# Nanobody mutations against a HicA family toxin

The target is an addiction module toxin of the HicA family, from the Terrabacteria group.

Target sequence: MPRKYPPLTPDEVVRILRARGFDYDHSRGSHEYYKGTIKGIPRTVTVDVHYGEFDAKMIRFLLDQSGLTREEFYGSTKRTAKKINLRAERYPIPLDEKQG

Starting nanobody, numbered sequentially along the chain: EVQLVESGGGLVQPGGSLRLSCAASGFSFGGLIMSWVRQAPGKGLEWVATIEGEDDEKYYVDSVKGRFTISRDNAKKSLYLQMNSLRAEDTAVYYCARTLEPKPDPNILKLIVHRGQGTLVTVSS

Backbone model:
């Protein structure tokens, strides 16, 4: 069974954010700030590229910042969707618009 | 503190070779897309080459294909550019950069997250 939050690299996280329409805004030290709009709400996501991988705690923080569910986050690219055994015809997978 | 420090530039005759190096610190190097960009005197930034992914997939601007080779050593956090068959038009300040895309669009400045201070390559008789 796959982990609930398989680790991701900074590149994988940035690819997720860009697939969801986030744009790089600025950096302070190793912290990169990405801005976008998810389900009608403006979001800022912080990616600390000092880490080689993000563990489950860090990924939960990224979900909270981005406003994406676990499936929406990992389902933003084919590579990361595979890590949670998610298969789709297209990536990114549709957002859950019930709350948007 | 994130730092990128380029070295290896200098004066070389047309047809010559140089090897540029970039030492990275303050971040996890192997998880990022890395590029070389350059700025010729009086001109804007131009993308040159990118290396990305676990397989070190490589991309080059057409004007340097077959002459330049990008590589990296993720354990040493070092990026390299081997430049052969140098031409006067290759004269520029070369920058090591963390970029957001493997194939930069015309808006290269918005795709650069970090870059160093550069190393000057002069190709002249």
């Amino acid at each position: 069974m796959p982990r609930k939050y398989p680790p991701l690299t900074p590149d994988e996280v940035v690819r997720i954010l860009r697939a969801r329409g986030f744009d790089y805004d600025h950096s302070r030290g190793s912290h990169e700030y990405y801005k976008g709009t998810i389900k009608g709400i403006p979001r800022t996501v912080t990616v600390d590229v000092h880490y080689g991988e993000f563990d489950a705690k860090m990924i939960r923080f990224l979900l909270d910042q981005s406003g994406l569910t676990r499936e929406e986050f990992y389902g933003s690219t084919k590579r990361t969707a595979k890590k949670i055994n998610l298969r789709a015809e297209r990536y990114p997978i549709p957002l859950d618009e019930k709350q948007g | 503190e994130v730092q990128l420090v380029e070295s290896g530039g200098g004066l070389v005759q047309p047809g010559g070779s140089l090897r540029l190096s970039c030492a990275a610190s303050g971040f996890s190097f192997g998880g990022l897309i890395m590029s070389w960009v350059r700025q010729a005197p009086g001109k804007g930034l131009e993308w040159v080459a990118t290396i990305e992914g676990e397989d070190d997939e490589k991309y080059y601007v057409d004007s340097v294909k077959g002459r330049f080779t990008i590589s990296r050593d993720n354990a040493k956090k070092s990026l390299y550019l081997q430049m052969n068959s140098l031409r006067a038009e290759d004269t520029a300040v070369y920058y090591c950069a963390r970029t957001l895309e493997p194939k930069p669009d015309p808006n290269i400045l918005k795709l650069i997250v970090h870059r160093g201070q550069g190393t000057l390559v002069t190709v002249s008789s």

Every structure and binding outcome described here is a computational prediction, not a measurement.

## Step 1: R98Y

With R98Y in CDR3, the binder is predicted to bind far worse than the starting design. R98 forms a salt bridge with target E32 and a hydrogen bond with target Y34, both strand residues. Tyrosine lacks the positive charge that suits E32, and the variant cannot be placed confidently on the target. The starting design remains the current lead.

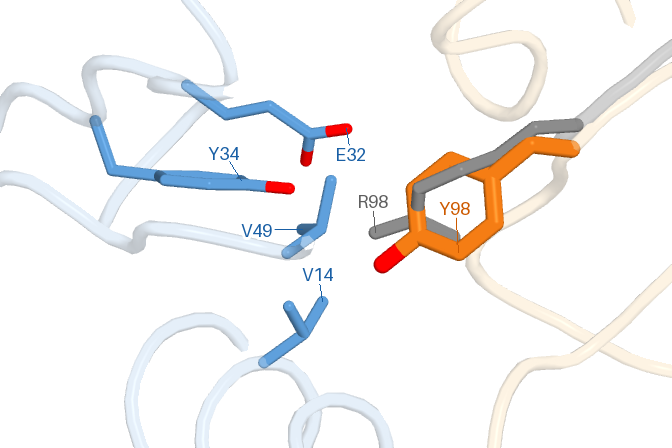
R98Y near target E32 and Y34, with the old side chain gray, the new one orange and target residues blue. These views use one predicted model apiece and draw its polar contacts as dashes; a bond that most other predictions lack is treated as absent in the text.

## Step 2: V113K

Predicted binding by the V113K variant trails that of the current lead. V113, in CDR3, rests against target Y24 and E32. Lysine might seem a natural partner for E32, but no reliable complex emerges, suggesting that a compact, nonpolar side chain fits better. V113 stays.

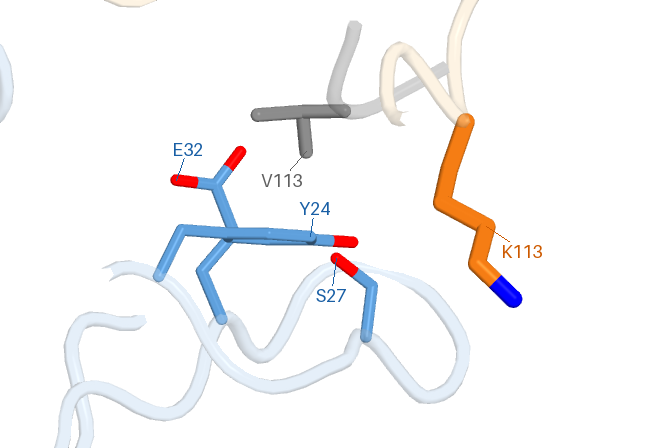
V113K beside target Y24, S27 and E32.

## Step 3: G31H

In the predictions, the CDR1 mutation G31H appears roughly neutral. Histidine keeps glycine's backbone hydrogen bond to target D11 and adds packing against target T9, P10 and G52. Elsewhere, binder E52 eases away from the like-charged D11, while binder L100 loses target Y34. Gains and losses may cancel, and the mutation is not kept.

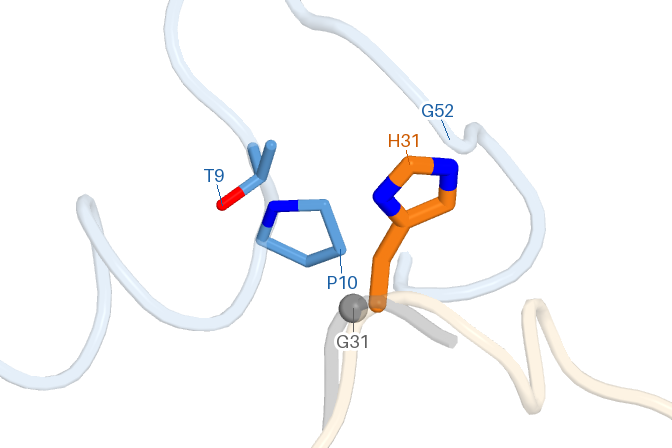
G31H beside target T9, P10 and G52.

## Step 4: R98K

Due to R98K, the modelled interaction is severely undermined. Lysine keeps the positive charge, yet the variant has no dependable binding geometry. Charge alone therefore seems insufficient: engaging target E32 and Y34 probably takes arginine's longer reach and flat, hydrogen-bonding guanidinium group. R98 is retained.

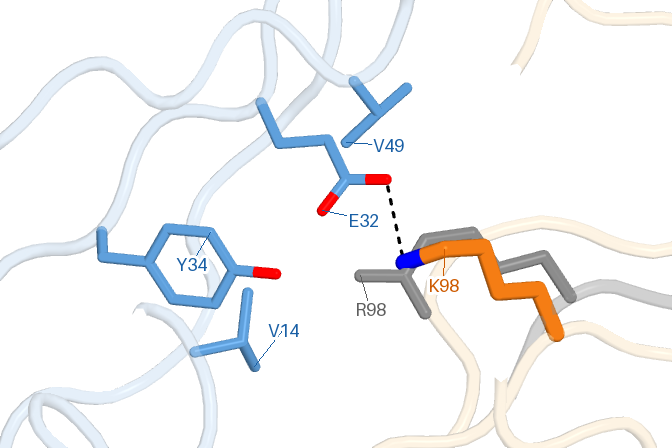
R98K among target V14, E32, Y34 and V49.

## Step 5: L111V

With L111V in CDR3, the binder is expected to bind about as well as the current lead. Leucine and valine both merely graze target R18, so shortening the side chain presumably has little to disturb. The lead keeps L111.

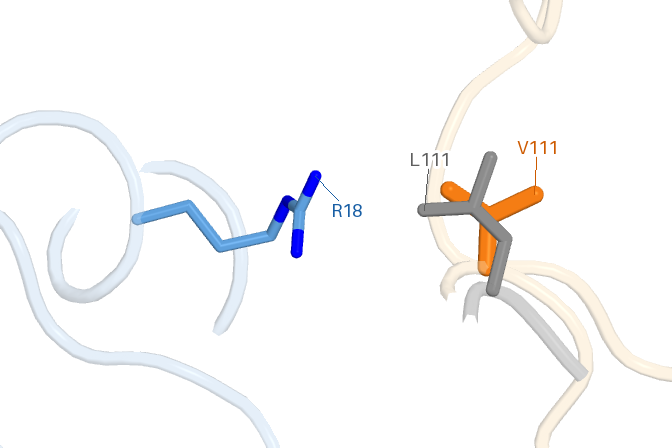
L111V near target R18.

## Step 6: G31K

Computed binding by the G31K variant surpasses that of the current lead. Lysine lies against target T9, P10 and G52, although the backbone bond to target D11 is no longer seen and binder V2 leaves target S30. Histidine reaches the same patch without benefit, so lysine's flexibility, or its charge near the acidic D11, may make the difference. G31K is carried forward.

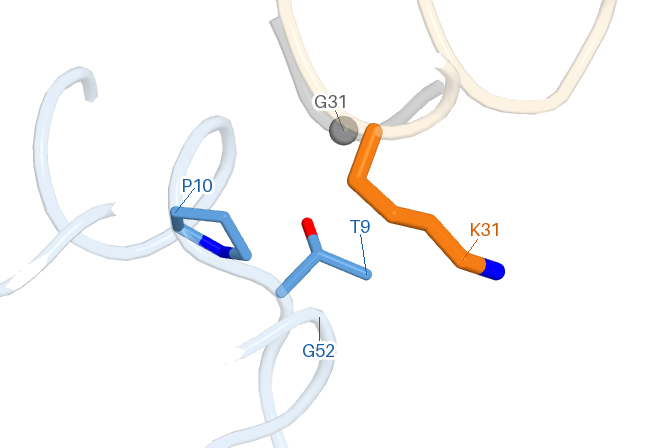
G31K beside target T9, P10 and G52.

## Step 7: R98M

According to the modelling, R98M appears to compromise binding badly. Methionine is long and flexible but cannot form the salt bridge with target E32, and the binder's placement becomes uncertain. Together with tyrosine and lysine, it points to a need for both arginine's charge and its shape. The lead is unchanged.

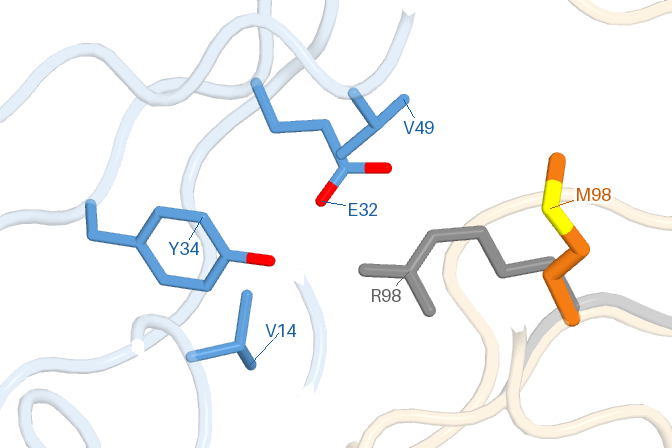
R98M, overlaid on the earlier design's pose, near target V14, E32, Y34 and V49.

## Step 8: F27Y

The CDR1 mutation F27Y weakens the predicted interaction. Either ring packs against target V49. Binder S28 and I33 gain hydrogen bonds to target G52 and D11, respectively, and binder V2 regains target S30, but binder K31 loses target P10. The added hydroxyl may be unwelcome in a nonpolar contact, though the contacts do not clearly explain the decline. F27 stays.

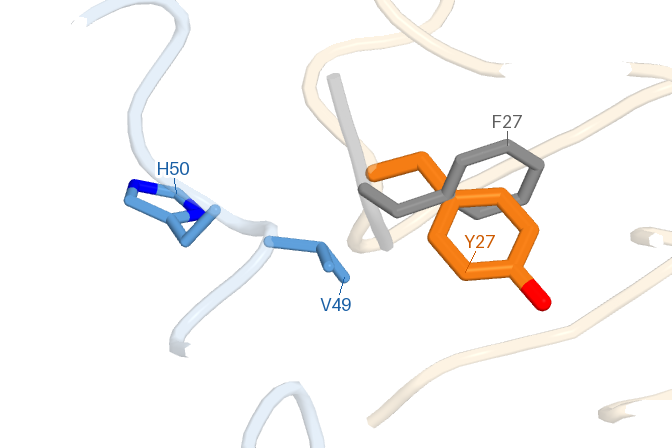
F27Y beside target V49 and H50.

## Step 9: S28T

With S28T in CDR1, the binder is predicted to bind far worse. Threonine preserves serine's backbone hydrogen bond with target V49, adds hydrogen bonds to the backbone of target H50 and G52, and presses against G52. Binder K31 loses target P10. Extra contacts need not mean a better fit: the branched side chain may strain the meeting of these loops. S28T is dropped.

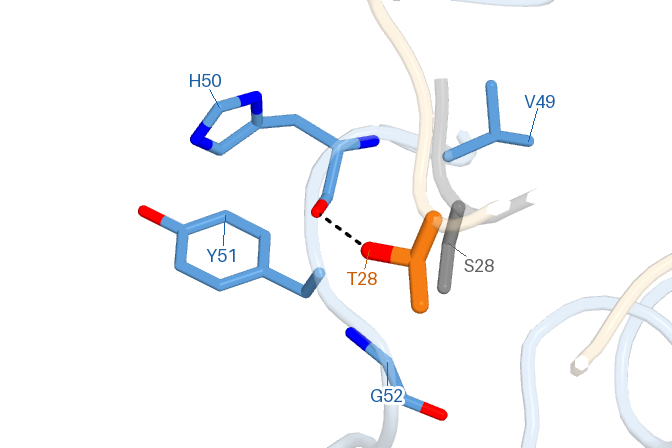
S28T along the target loop from V49 to G52.

## Step 10: S28G

Modelled binding by the S28G variant falls short of the current lead's. The backbone bond with target V49 survives, but binder K31 again loses target P10. Glycine may leave CDR1 too flexible, whereas threonine may crowd it. Serine, between them in size, is retained.

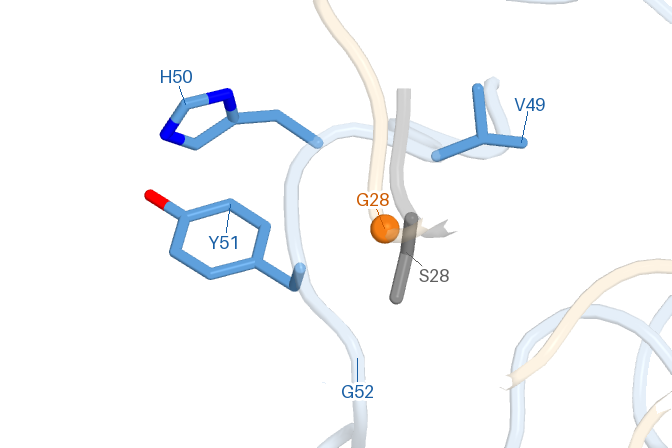
S28G beside target V49, H50, Y51 and G52.

## Step 11: E54Q

By prediction, E54Q in CDR2 appears to make little difference. Glutamate only brushes target T9 and R79, while glutamine packs against R79 and hydrogen-bonds to it. The closer contact may simply offset a lost long-range attraction to that arginine. The lead keeps E54.

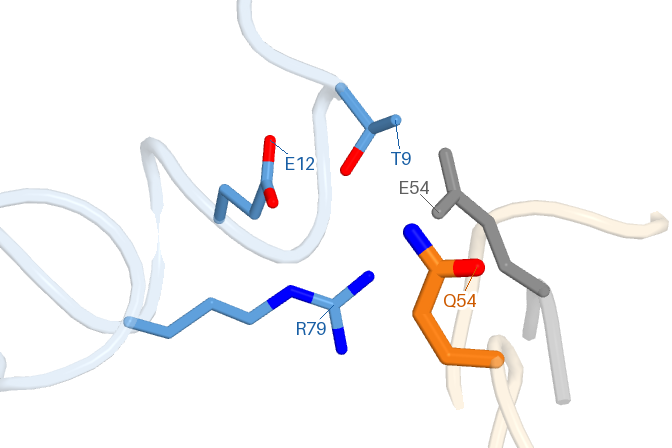
E54Q near target T9, E12 and R79.

## Step 12: P106E

Due to P106E in CDR3, the computed interaction is greatly reinforced. Proline has no consistent target contact, whereas glutamate forms a salt bridge with R18 on the target helix. Binder E101 shifts its packing and salt bridge from R18 to target R15. Binder V2 also regains target S30, while binder L100 loses target Y34. A better charge match to the helix's arginines probably drives the gain, and this variant becomes the current lead.

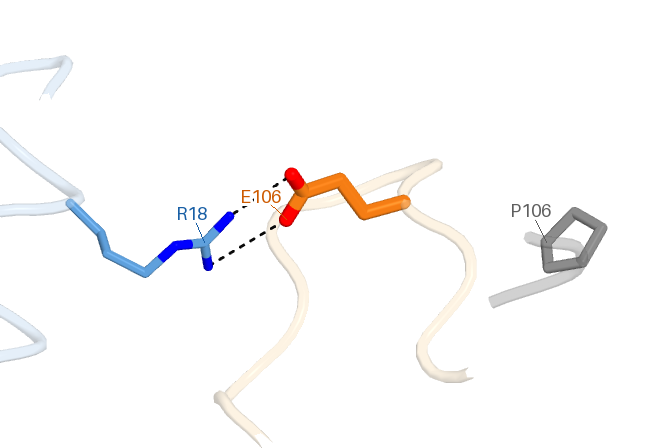
P106E beside target R18, with the old binder overlaid on the new pose.

## Step 13: S28T alongside P106E

With S28T added to the new lead, binding is expected to be far worse. Threonine keeps the backbone bond with target V49, touches target G52 and hydrogen-bonds to the backbone of target H50, Y51 and G52. Binder K31 loses target P10, and binder L100 loses target R18. The repeated penalty suggests a local misfit that E106 cannot rescue. S28 stays.

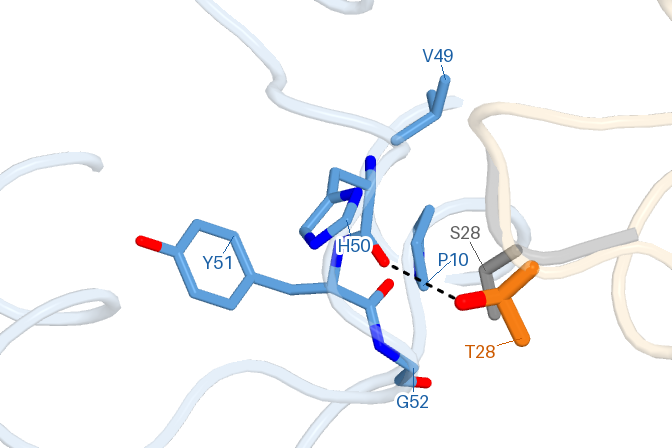
S28T near target P10 and the loop from V49 to G52.

## Step 14: E52Q

Predicted binding by the E52Q variant lags behind the current lead's. This CDR2 mutation reduces a salt bridge with target R15 to a hydrogen bond. Binder E54 also approaches the like-charged target E12, and binder K31 loses target P10. Glutamine is close to glutamate in size, so the missing charge is the likely cause. E52 is retained.

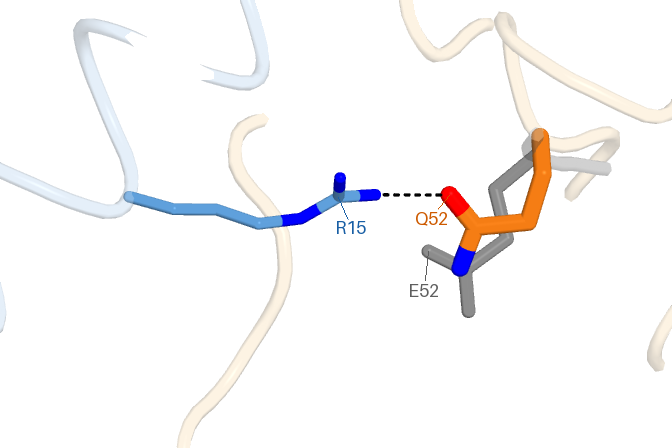
E52Q beside target R15.

## Step 15: L100V

In the calculations, L100V in CDR3 appears to compromise binding severely. Both side chains contact target R18, while binder E54 now touches target R79 and sits near the like-charged target E12. These changes do not readily explain so large a loss. Valine may be too short to fill the space between the target's helix and strands. The lead keeps L100.

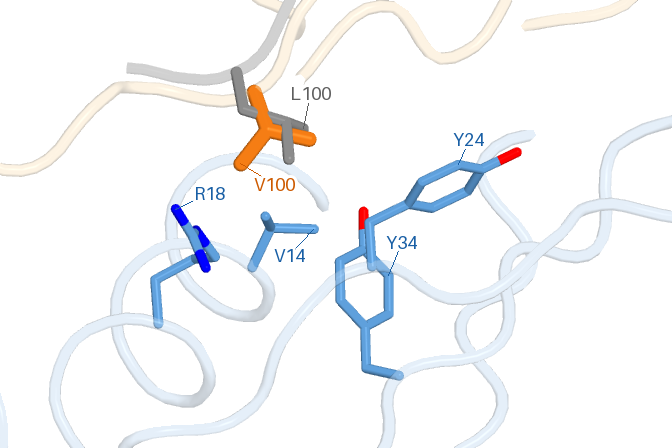
L100V among target V14, R18, Y24 and Y34.

## Step 16: L109E

The CDR3 mutation L109E strengthens the modelled interaction. Neither residue contacts the target consistently, so the effect is probably indirect, through loop shape or long-range attraction to the target's arginines. Binder L100 and E101 regain packing on target Y34 and R18, respectively. Against that, E101 loses its salt bridge with target R15, binder K31 leaves target T9, and binder E52 nears the like-charged target D11. L109E is carried forward.

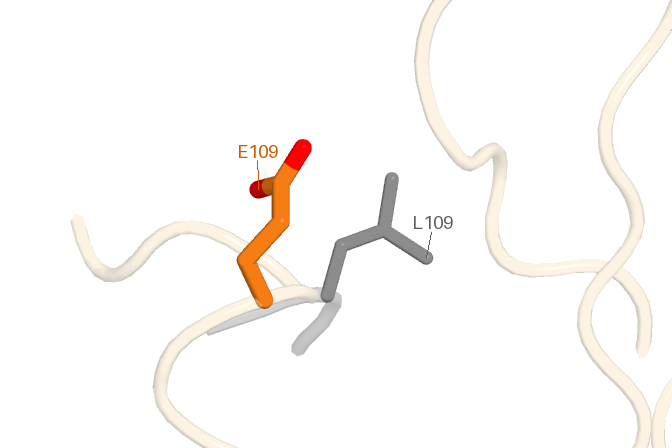
L109E, with no target residue close enough to be drawn.

## Step 17: E101S

With E101S in CDR3, the binder is predicted to bind worse. E101 packs against target R15 and R18, holding R18 through a salt bridge and a backbone hydrogen bond, whereas serine scarcely reaches it. Binder K103 also loses its contacts with R18, although binder K31 regains target T9. Glutamate's length and charge probably help seat the loop on the helix, and E101 stays.

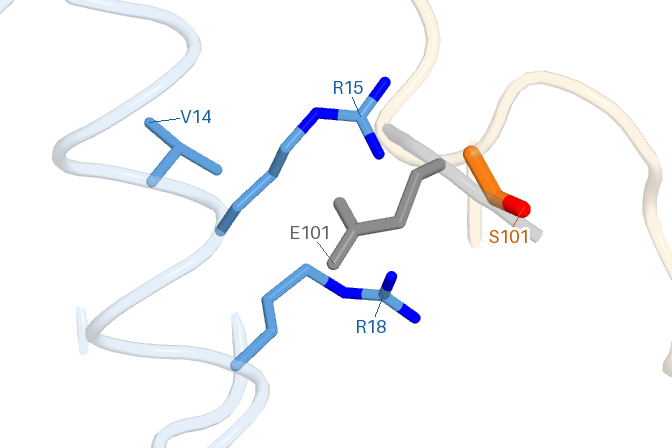
E101S beside target V14, R15 and R18.

## The best design and what the target wants

The best design in the series carries G31K, P106E and L109E. It is predicted to bind far better than the start, with a confidently modelled interface.

Final sequence: EVQLVESGGGLVQPGGSLRLSCAASGFSFGKLIMSWVRQAPGKGLEWVATIEGEDDEKYYVDSVKGRFTISRDNAKKSLYLQMNSLRAEDTAVYYCARTLEPKPDENIEKLIVHRGQGTLVTVSS

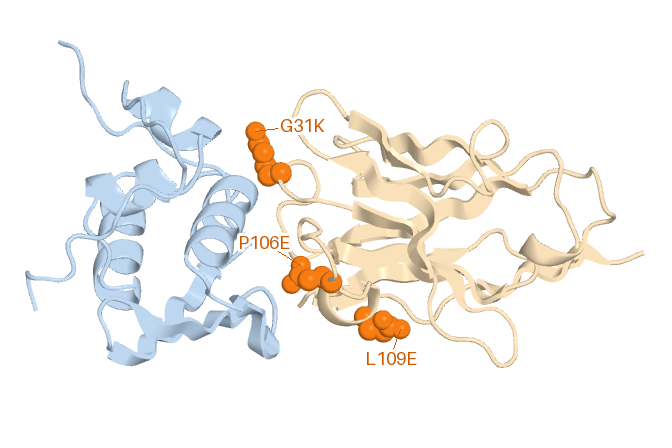
The whole final complex, with the target pale blue, the binder pale orange and the side chains changed by G31K, P106E and L109E as orange spheres.

At the target's strands, the predictions favor arginine at binder position 98, paired with target E32; tyrosine, lysine and methionine all fare far worse. They also favor nonpolar packing nearby, with leucine over valine at 100, against target R18, Y24 and Y34, and valine over lysine at 113.

Facing target R15 and R18 on the helix, they favor glutamates at binder positions 52, 101 and 106, with another at 109 that seems to help indirectly. The neutral replacements tried at 52 and 101 weaken predicted binding, while conservative mutations at 54 and 111 matter little.

In CDR1, the predictions favor phenylalanine at 27 and serine at 28 against target V49, and lysine at 31 against target P10 and G52. They argue against a hydroxyl on the ring at 27 and against branching or removing the side chain at 28, even where a mutation adds hydrogen bonds.